# Designing a nanobody against sugar fermentation stimulation protein B

The target is sugar fermentation stimulation protein B from Gammaproteobacteria.

Target sequence: MSDVNSKGSQKKGQLSSTEKNWHRADIIAAIRKQGTTLSELSRQAGLHQRTLYNVLERPWSKAEKIVSDCIGVPVEEIWPERYKSQLMKEK

Starting nanobody, numbered sequentially along the chain: EVQLVESGGRLVRTGGSLRLSCAASGFISSLKIMGWFRQAPGKEREVVAAIRLKNGGTTHASFVKGRFTISRDNAKNTVYLQMNSLKPEDTAVYYCAATRTFIFAQEEAIDYWGQGTQVTVSS

The predicted pose of the binder on its target:
Amino acid sequence: MSDVNSKGSQKKGQLSSTEKNWHRADIIAAIRKQGTTLSELSRQAGLHQRTLYNVLERPWSKAEKIVSDCIGVPVEEIWPERYKSQLMKEK
Amino acid sequence: EVQLVESGGRLVRTGGSLRLSCAASGFISSLKIMGWFRQAPGKEREVVAAIRLKNGGTTHASFVKGRFTISRDNAKNTVYLQMNSLKPEDTAVYYCAATRTFIFAQEEAIDYWGQGTQVTVSS
Repeated sequence: MSDVNSKGSQKKGQLSSTEKNWHRADIIAAIRKQGTTLSELSRQAGLHQRTLYNVLERPWSKAEKIVSDCIGVPVEEIWPERYKSQLMKEK
Repeated sequence: EVQLVESGGRLVRTGGSLRLSCAASGFISSLKIMGWFRQAPGKEREVVAAIRLKNGGTTHASFVKGRFTISRDNAKNTVYLQMNSLKPEDTAVYYCAATRTFIFAQEEAIDYWGQGTQVTVSS
């Protein structure tokens, strides 16, 4: 019973995975579909070619924006869990 | 060489709408991202929105969430910025920008700039 059943499926049709970060494999694939790689993005941003990979492991606003620019998807859609509290307004 | 020609900036009332256009000409096949920056008086130039030319994916700055939409006319190599629900703080010179790389949010990475078009929002 893969769908489950019930609860989520039906309810409001609003069930979705918008509250979950994209899987790292999906992020990497989206970058490659643009014709580049995370290493190349790192170099284009003036960083060591391995540096941007850290964005897959932990929050990093600058790198998140670079990835967002590349694939054309907002950072809060790629990493909603990092932006769910939206503490960026604190300050 | 790539040339960007903007149009559409003008005076509008708060709550109004305006559409900016940017036509690209020249060796446009080298471009990866096009979009818009703005510079309000006394402030630094900031990114507003960008569109990926290969697949049409878009990004928008958080301060314009839901009010501005970037789009593209595939046939004419023209990018638009539809601005709705305008506020006085949107008053700025708006610049079209384009890059040959996949980096857009850094002003230093921009390869081509338009001349700028003034948008003024009055109360």

All structures and outcomes are computed rather than measured, with binding predicted from a score of the modeled interface.

## Step 1: Q106L, E107L, A109V

All three mutations lie in the binder's CDR3. Gln106 only grazes target Lys62, while Glu107 and Ala109 make no lasting contact.

Predicted binding is stronger, and this becomes the best design so far. Leu106 rests against target Ala45, Lys62 and Ile66, Val109 brushes target Gln44, and Leu107 stays unengaged. Covering a largely nonpolar patch with Leu106 is the likeliest explanation, although no mutation is tested alone.

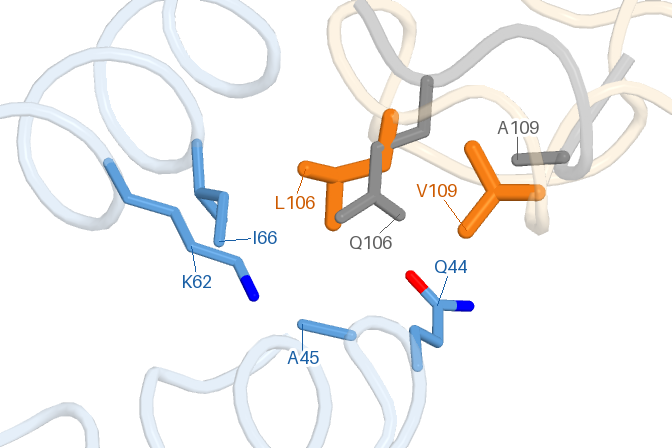
Q106L and A109V, with old side chains in gray, new ones in orange, and target Gln44, Ala45, Lys62 and Ile66 in blue. Here and below, any dashes link polar atoms that lie close in one sampled model; a bond that most other predictions lack is treated as absent in the text.

## Step 2: F102H, L106G

In CDR3, Phe102 lies against target Gln34, Thr36, Leu41 and Cys70, and its backbone hydrogen bonds to Gln44 and Cys70. Binder Leu106 covers the patch just described.

The variant is predicted to bind far more weakly and cannot be placed reliably on the target. Histidine is more polar than phenylalanine and glycine has no side chain, so both may give up hydrophobic contact.

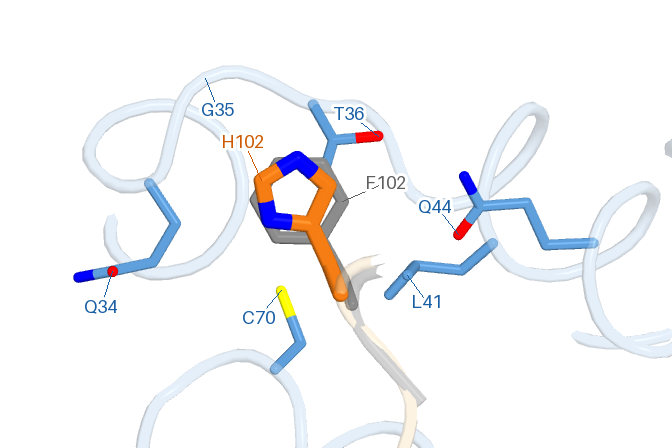
F102H, laid onto the earlier design's pose, near target Gln34, Thr36, Leu41 and Cys70.

## Step 3: N55H, T101S

Asn55 in CDR2 skims target Gln34, and Thr101 in CDR3 leans on target Gln44.

This pair is far inferior by the score, with no dependable model of the complex. Serine lacks the threonine methyl group that may help packing, and histidine is bulkier than asparagine, but such modest contacts do not explain so large a loss.

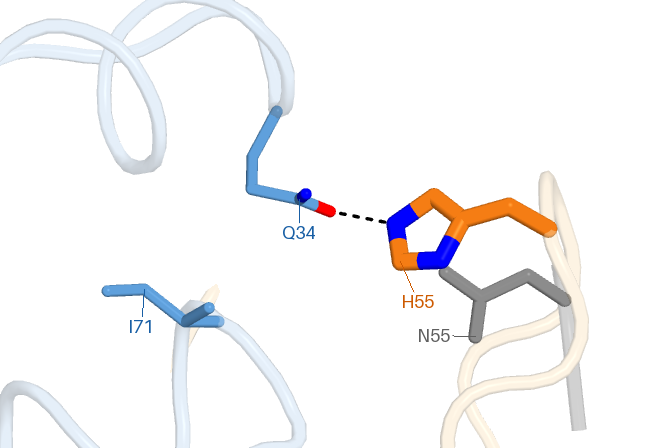
N55H beside target Gln34 and Ile71.

## Step 4: R52L, F102Y, I103N

Arg52 in CDR2 hydrogen bonds to the backbone of target Asp69 and lies over Gly72. In CDR3, Phe102 sits by target Leu41 and Cys70, and Ile103 meets target Gln44, Ala45 and Ile66.

The mutations are predicted to weaken binding greatly, leaving the binder's position uncertain. Any could contribute: leucine cannot make arginine's hydrogen bond, tyrosine adds a hydroxyl that needs room and a partner, and asparagine brings an amide to a mostly nonpolar surface.

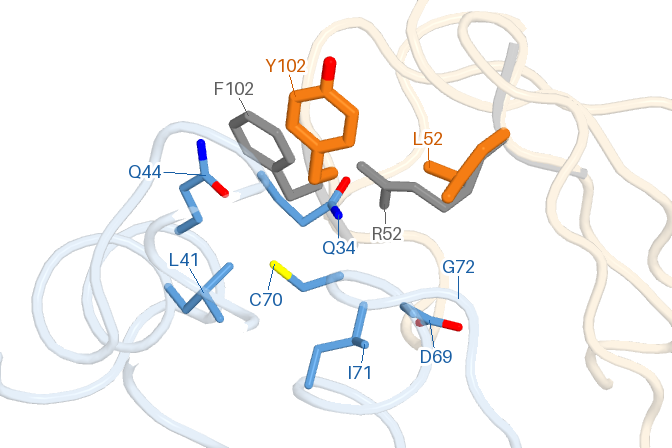
F102Y and R52L, laid onto the earlier design's pose, with target Gln34, Leu41, Asp69, Cys70 and Gly72.

## Step 5: R52K, I103F

Binder Arg52, which reaches target Asp69 and Gly72, becomes another cation. Binder Ile103, against target Gln44, Ala45 and Ile66, becomes aromatic.

Predicted binding is much weaker, and no trustworthy pose emerges. Keeping charge and hydrophobicity is not enough here. The ring may crowd the target's helices, or lysine may fail to reproduce arginine's hydrogen bond geometry.

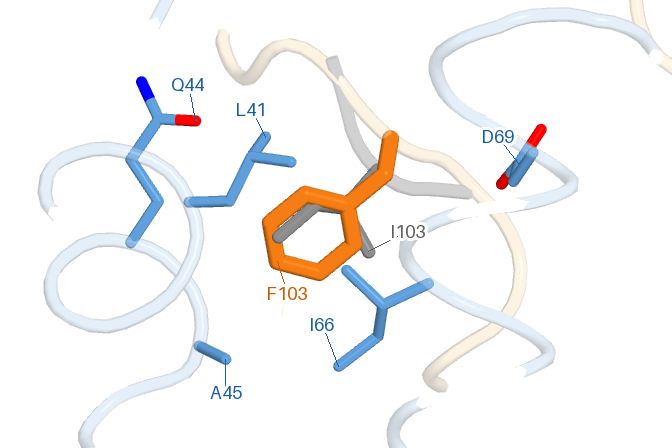
I103F among target Leu41, Gln44, Ala45, Ile66 and Asp69.

## Step 6: I33A, F102L

Ile33 in CDR1 makes glancing contact with target Asp69. Binder Phe102 occupies the site lined by target Gln34, Thr36, Leu41 and Cys70.

By the score, the variant is far inferior to the best design so far, and its contacts cannot be assigned. Both side chains shrink, so the cause is ambiguous. Ile33 might support the neighboring binder loops in a way that alanine cannot.

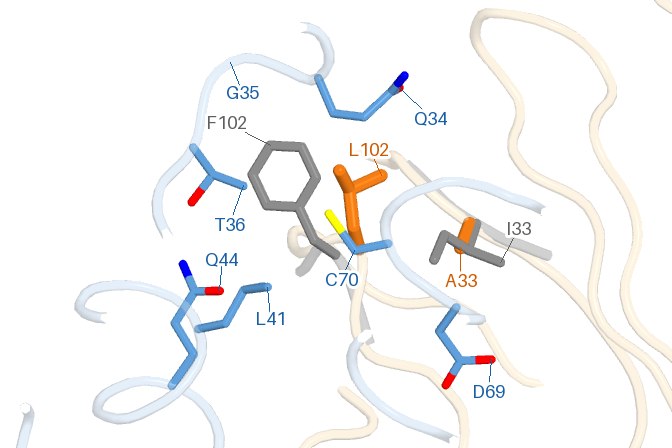
F102L and I33A with target Gln34, Thr36, Leu41, Asp69 and Cys70.

## Step 7: R52L, F104G

Both binder residues hydrogen bond to target Asp69: Arg52 reaches its backbone, and Phe104 in CDR3 uses its own backbone.

The pair is predicted to diminish binding sharply, and the model settles on no clear arrangement. Glycine can still make a backbone bond, but its flexibility may loosen CDR3. The effect of R52L cannot be separated from this.

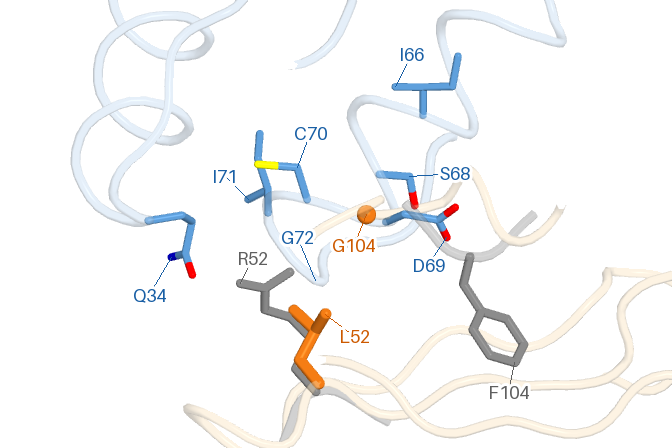
R52L and F104G, laid onto the earlier design's pose, near target Asp69, Cys70 and Gly72.

## Step 8: R52L, F104M, A105K

Ala105 in CDR3, like its neighbor Phe104, makes a backbone hydrogen bond to target Asp69. With binder Arg52, all the mutated residues engage that aspartate.

The design is predicted to bind much more weakly and has no reliable pose. Lysine could in principle pair with the aspartate, but any such benefit seems outweighed, perhaps by poor fit or by loss of the Phe104 ring.

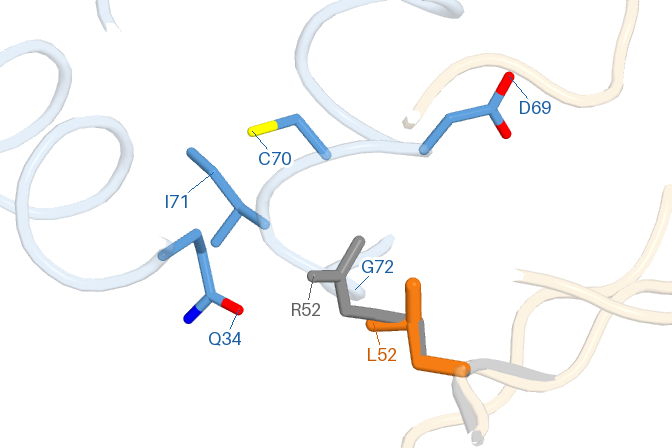
R52L, laid onto the earlier design's pose, beside target Gln34 and Asp69 through Gly72.

## Step 9: R52K, T101I

Binder Arg52 contacts target Asp69 and Gly72, while binder Thr101 rests on target Gln44.

Predicted binding is far weaker, with the docking unresolved. Isoleucine keeps threonine's branched shape but loses its hydroxyl. Lysine at position 52 has now appeared in two large losses, which casts suspicion on it without isolating it.

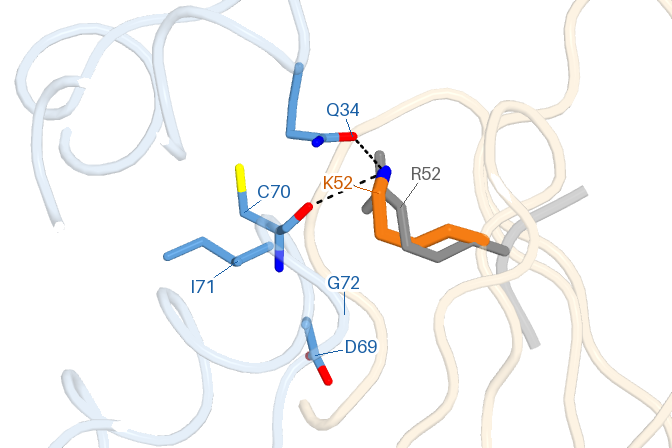
R52K near target Gln34, Asp69, Cys70 and Gly72.

## Step 10: A105V, L106S

Binder Ala105 bonds through its backbone to target Asp69, and binder Leu106 covers target Ala45, Lys62 and Ile66.

These mutations are predicted to weaken binding and are not kept. Val105 retains the backbone bond and adds packing against Asp69, but Ser106 has no lasting contact. A small polar residue probably cannot cover the patch as leucine does, in keeping with step 1.

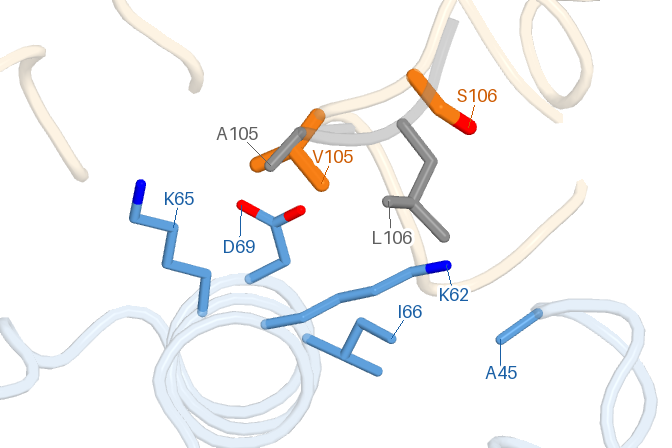
A105V and L106S with target Ala45, Lys62, Ile66 and Asp69.

## Step 11: F102Y, I103N, L106F

Three hydrophobic CDR3 residues change. Phe102 adjoins target Leu41 and Cys70, while Ile103 and Leu106 share target Ala45 and Ile66.

The result is far inferior by the score and yields no credible complex. F102Y and I103N also occur together in step 4, suggesting that their added polarity suits this surface poorly. The effect of Phe106 remains unknown.

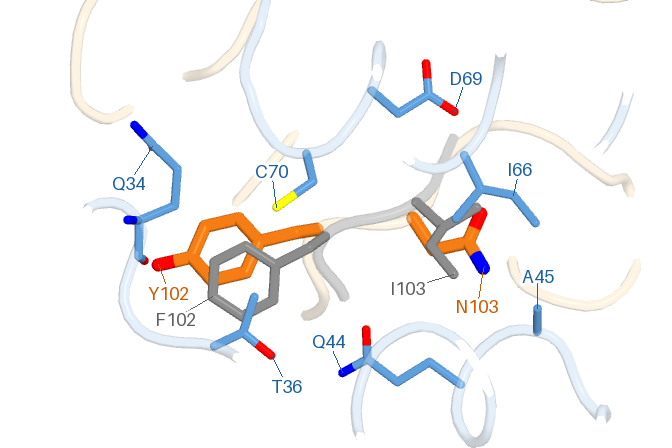
F102Y and I103N, laid onto the earlier design's pose, with target Gln34, Gln44, Ala45, Ile66 and Cys70.

## Step 12: R52G, A105H

Binder Arg52 gives up the side chain that reaches target Asp69 and Gly72. Binder Ala105, backbone-bonded to Asp69, gains an imidazole ring.

Predicted binding is essentially unchanged, so the step 1 design remains the best so far. Gly52 makes no steady contact, but His105 keeps the backbone bond, adds a side-chain bond to Asp69 and lies against target Lys65 and Ile66. Binder Ile33 and Phe104 now press on Asp69, and binder Asn55 bonds to the backbone of target Ile71. These gains may offset the missing arginine, which is evidently not indispensable.

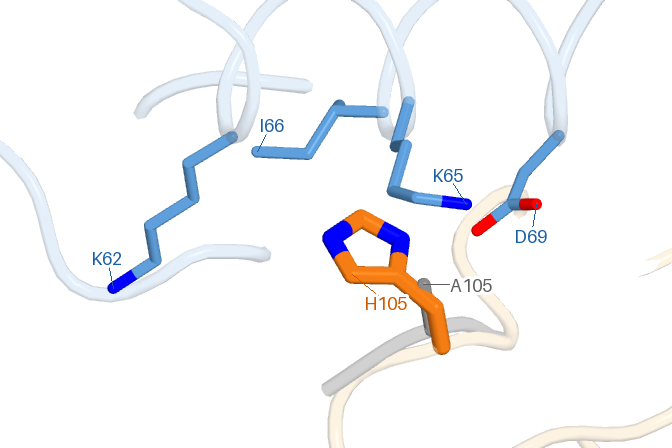
A105H beside target Lys62, Lys65, Ile66 and Asp69.

## Step 13: T101I, F102L

Binder Thr101 touches target Gln44. Its neighbor Phe102 contacts target Gln34, Thr36, Leu41 and Cys70, with backbone bonds to Gln44 and Cys70.

The pair is predicted to boost binding greatly and is carried forward. Ile101 still meets Gln44, while Leu102 keeps Gln34, Cys70 and the backbone bond to Cys70 but loses the rest. Binder Ile33 settles against target Asp69.

These contacts do not readily explain the gain, though the aliphatic pair may seat the loop better. Each mutation appeared in a large loss with a different partner (steps 6 and 9), so a poor combination need not condemn its parts.

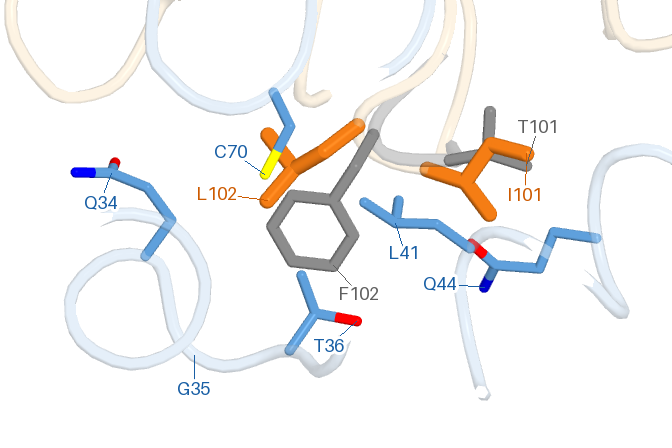
F102L and T101I with target Gln34, Leu41, Gln44 and Cys70.

## Step 14: T59L, A105S

Thr59 in CDR2 rests on Gly72 in a target loop. Binder Ala105 holds target Asp69 through a backbone bond.

The variant is predicted to bind more tightly and becomes the best design so far. Leu59 spreads across target Gly72, Val73 and Pro74, and Ser105 adds a side-chain hydrogen bond to Asp69. Binder Glu108 gains a salt bridge with target Lys62, while binder Ile33 eases away from Asp69. Both mutations plausibly help, matching a hydrophobe to a nonpolar loop and a hydroxyl to a carboxylate.

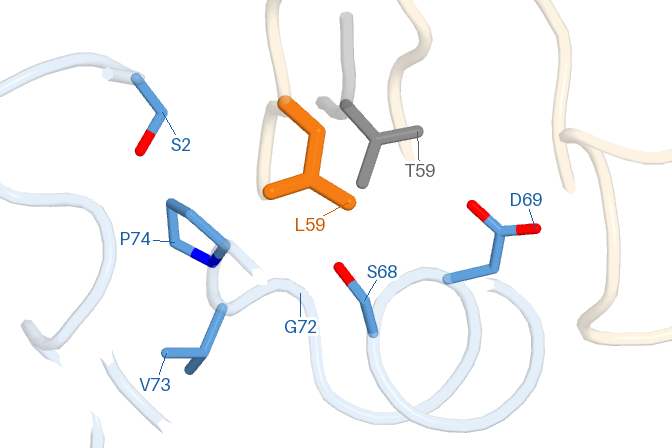
T59L beside target Gly72, Val73 and Pro74.

## Step 15: L102H, S105W

Binder Leu102 sits against target Gln34 and Cys70, and binder Ser105 bonds to target Asp69 through both backbone and side chain.

Predicted binding is much weaker, and the interface cannot be modeled with confidence. As in step 2, histidine may be too polar for position 102. Tryptophan may also be too large for position 105, even though the smaller histidine ring is accommodated there in step 12.

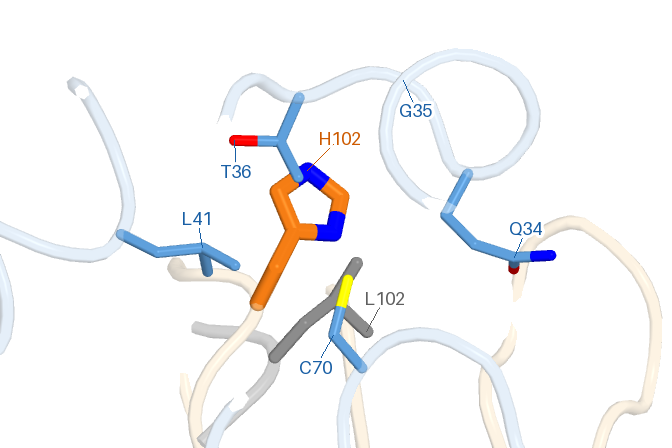
L102H among target Gln34, Thr36, Leu41 and Cys70.

## Step 16: R52F, S105Y

In the best design so far, Arg52 hydrogen bonds to target Gln34 and the backbone of target Cys70. Binder Ser105 engages target Asp69.

The two aromatics are predicted to diminish binding severely, with no convincing placement of the binder. Phenylalanine cannot replace arginine's hydrogen bonds, and tyrosine carries its hydroxyl much farther out than serine, so lost bonds and crowding are both possible causes.

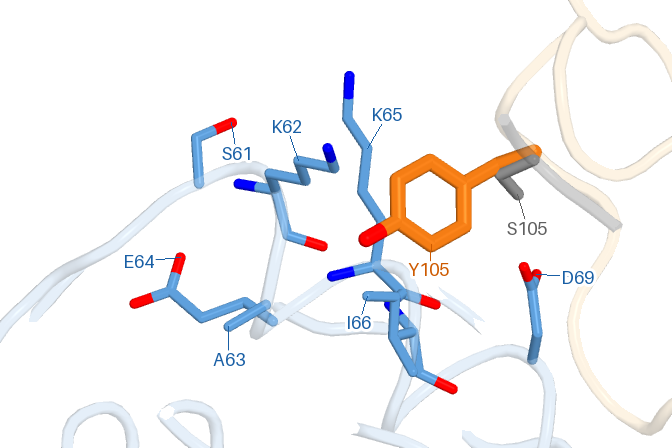
S105Y, laid onto the earlier design's pose, near target Lys62, Lys65, Ile66 and Asp69.

## Step 17: L59K, F104L

Binder Leu59 covers target Gly72, Val73 and Pro74, and the backbone of binder Phe104 bonds to target Asp69.

This variant is far inferior by the score. Lys59 forms a salt bridge with Asp69 but leaves the nonpolar loop, while Leu104 keeps the backbone bond. The new charge pair may not repay the lost packing, or the Phe104 ring may be needed to shape CDR3.

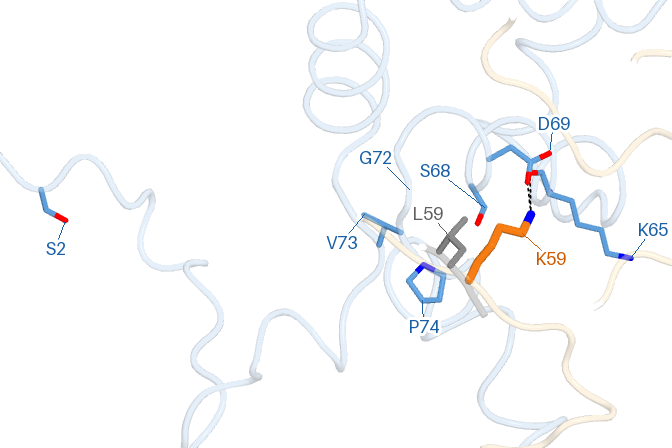
L59K with target Asp69, Gly72, Val73 and Pro74.

## Step 18: I33L, R52N, S105A

Binder Ile33 lightly touches target Asp69, to which binder Ser105 hydrogen bonds. Binder Arg52 bonds to target Gln34 and Cys70.

The variant is about level by the score and is not adopted. Asn52 makes the same hydrogen bonds as arginine, suggesting that the charge is optional, and Leu33 nestles against Asp69. Binder Lys54 and Asn55 gain bonds to the backbones of target Lys33 and Ile71, respectively. Ala105 keeps only its backbone bond, and binder Glu108 loses its salt bridge, so gains and losses appear to cancel.

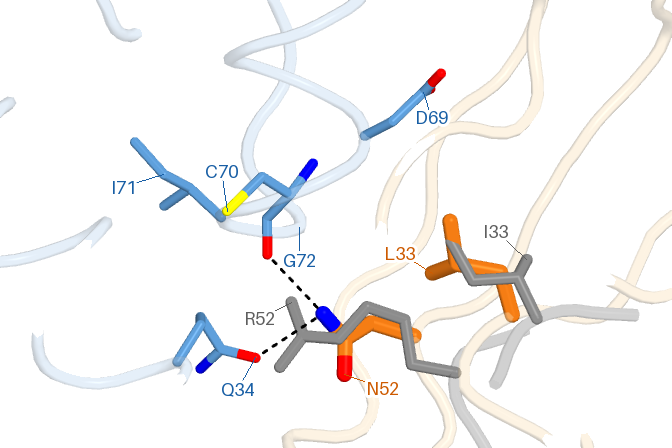
R52N and I33L near target Gln34, Asp69 and Cys70.

## The resulting design

The overall best is the step 14 design, which carries T59L, T101I, F102L, A105S, Q106L, E107L and A109V. It is predicted to bind far more tightly than the starting nanobody, through a confidently modeled interface.

Final sequence: EVQLVESGGRLVRTGGSLRLSCAASGFISSLKIMGWFRQAPGKEREVVAAIRLKNGGTLHASFVKGRFTISRDNAKNTVYLQMNSLKPEDTAVYYCAATRILIFSLLEVIDYWGQGTQVTVSS

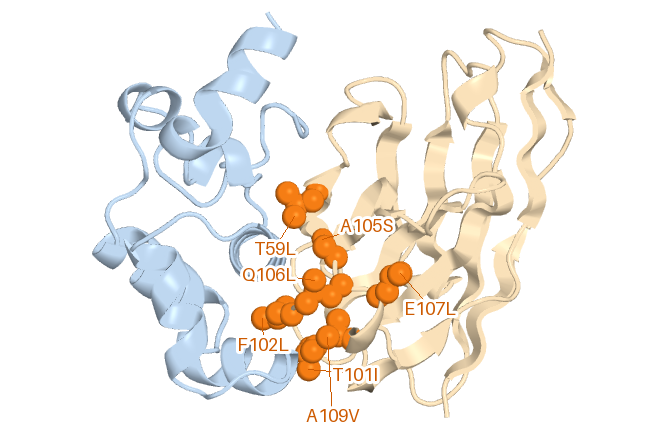
The final complex, with the target in pale blue, the binder in pale orange and side chains that differ from the start as orange spheres.

## What this target wants from a binder

The predictions favor an aliphatic CDR3 face: Ile101 on target Gln44, Leu102 on target Gln34 and Cys70, Ile103 among target Leu41, Gln44, Ala45 and Ile66, and Leu106 on target Lys62 and Ile66. Backbone hydrogen bonds tie binder Leu102 to target Cys70, and binder Phe104 and Ser105 to target Asp69. Position 105 suits a modestly sized hydrogen bond donor, and binder Glu108 pairs with target Lys62.

In CDR2, they favor leucine at 59 over the target loop from Gly72 to Pro74. Arginine or asparagine at 52 can bond to target Gln34 and Cys70, and glycine is tolerated there alongside His105.

The predictions disfavor designs with histidine or tyrosine at 102, asparagine or phenylalanine at 103, replacements for Phe104, lysine or the largest aromatics at 105, and glycine or serine at 106. The same holds for alanine at 33, lysine at 59, and leucine, lysine or phenylalanine at 52. Every mutation is tested alongside others, so these preferences are inferences from combinations.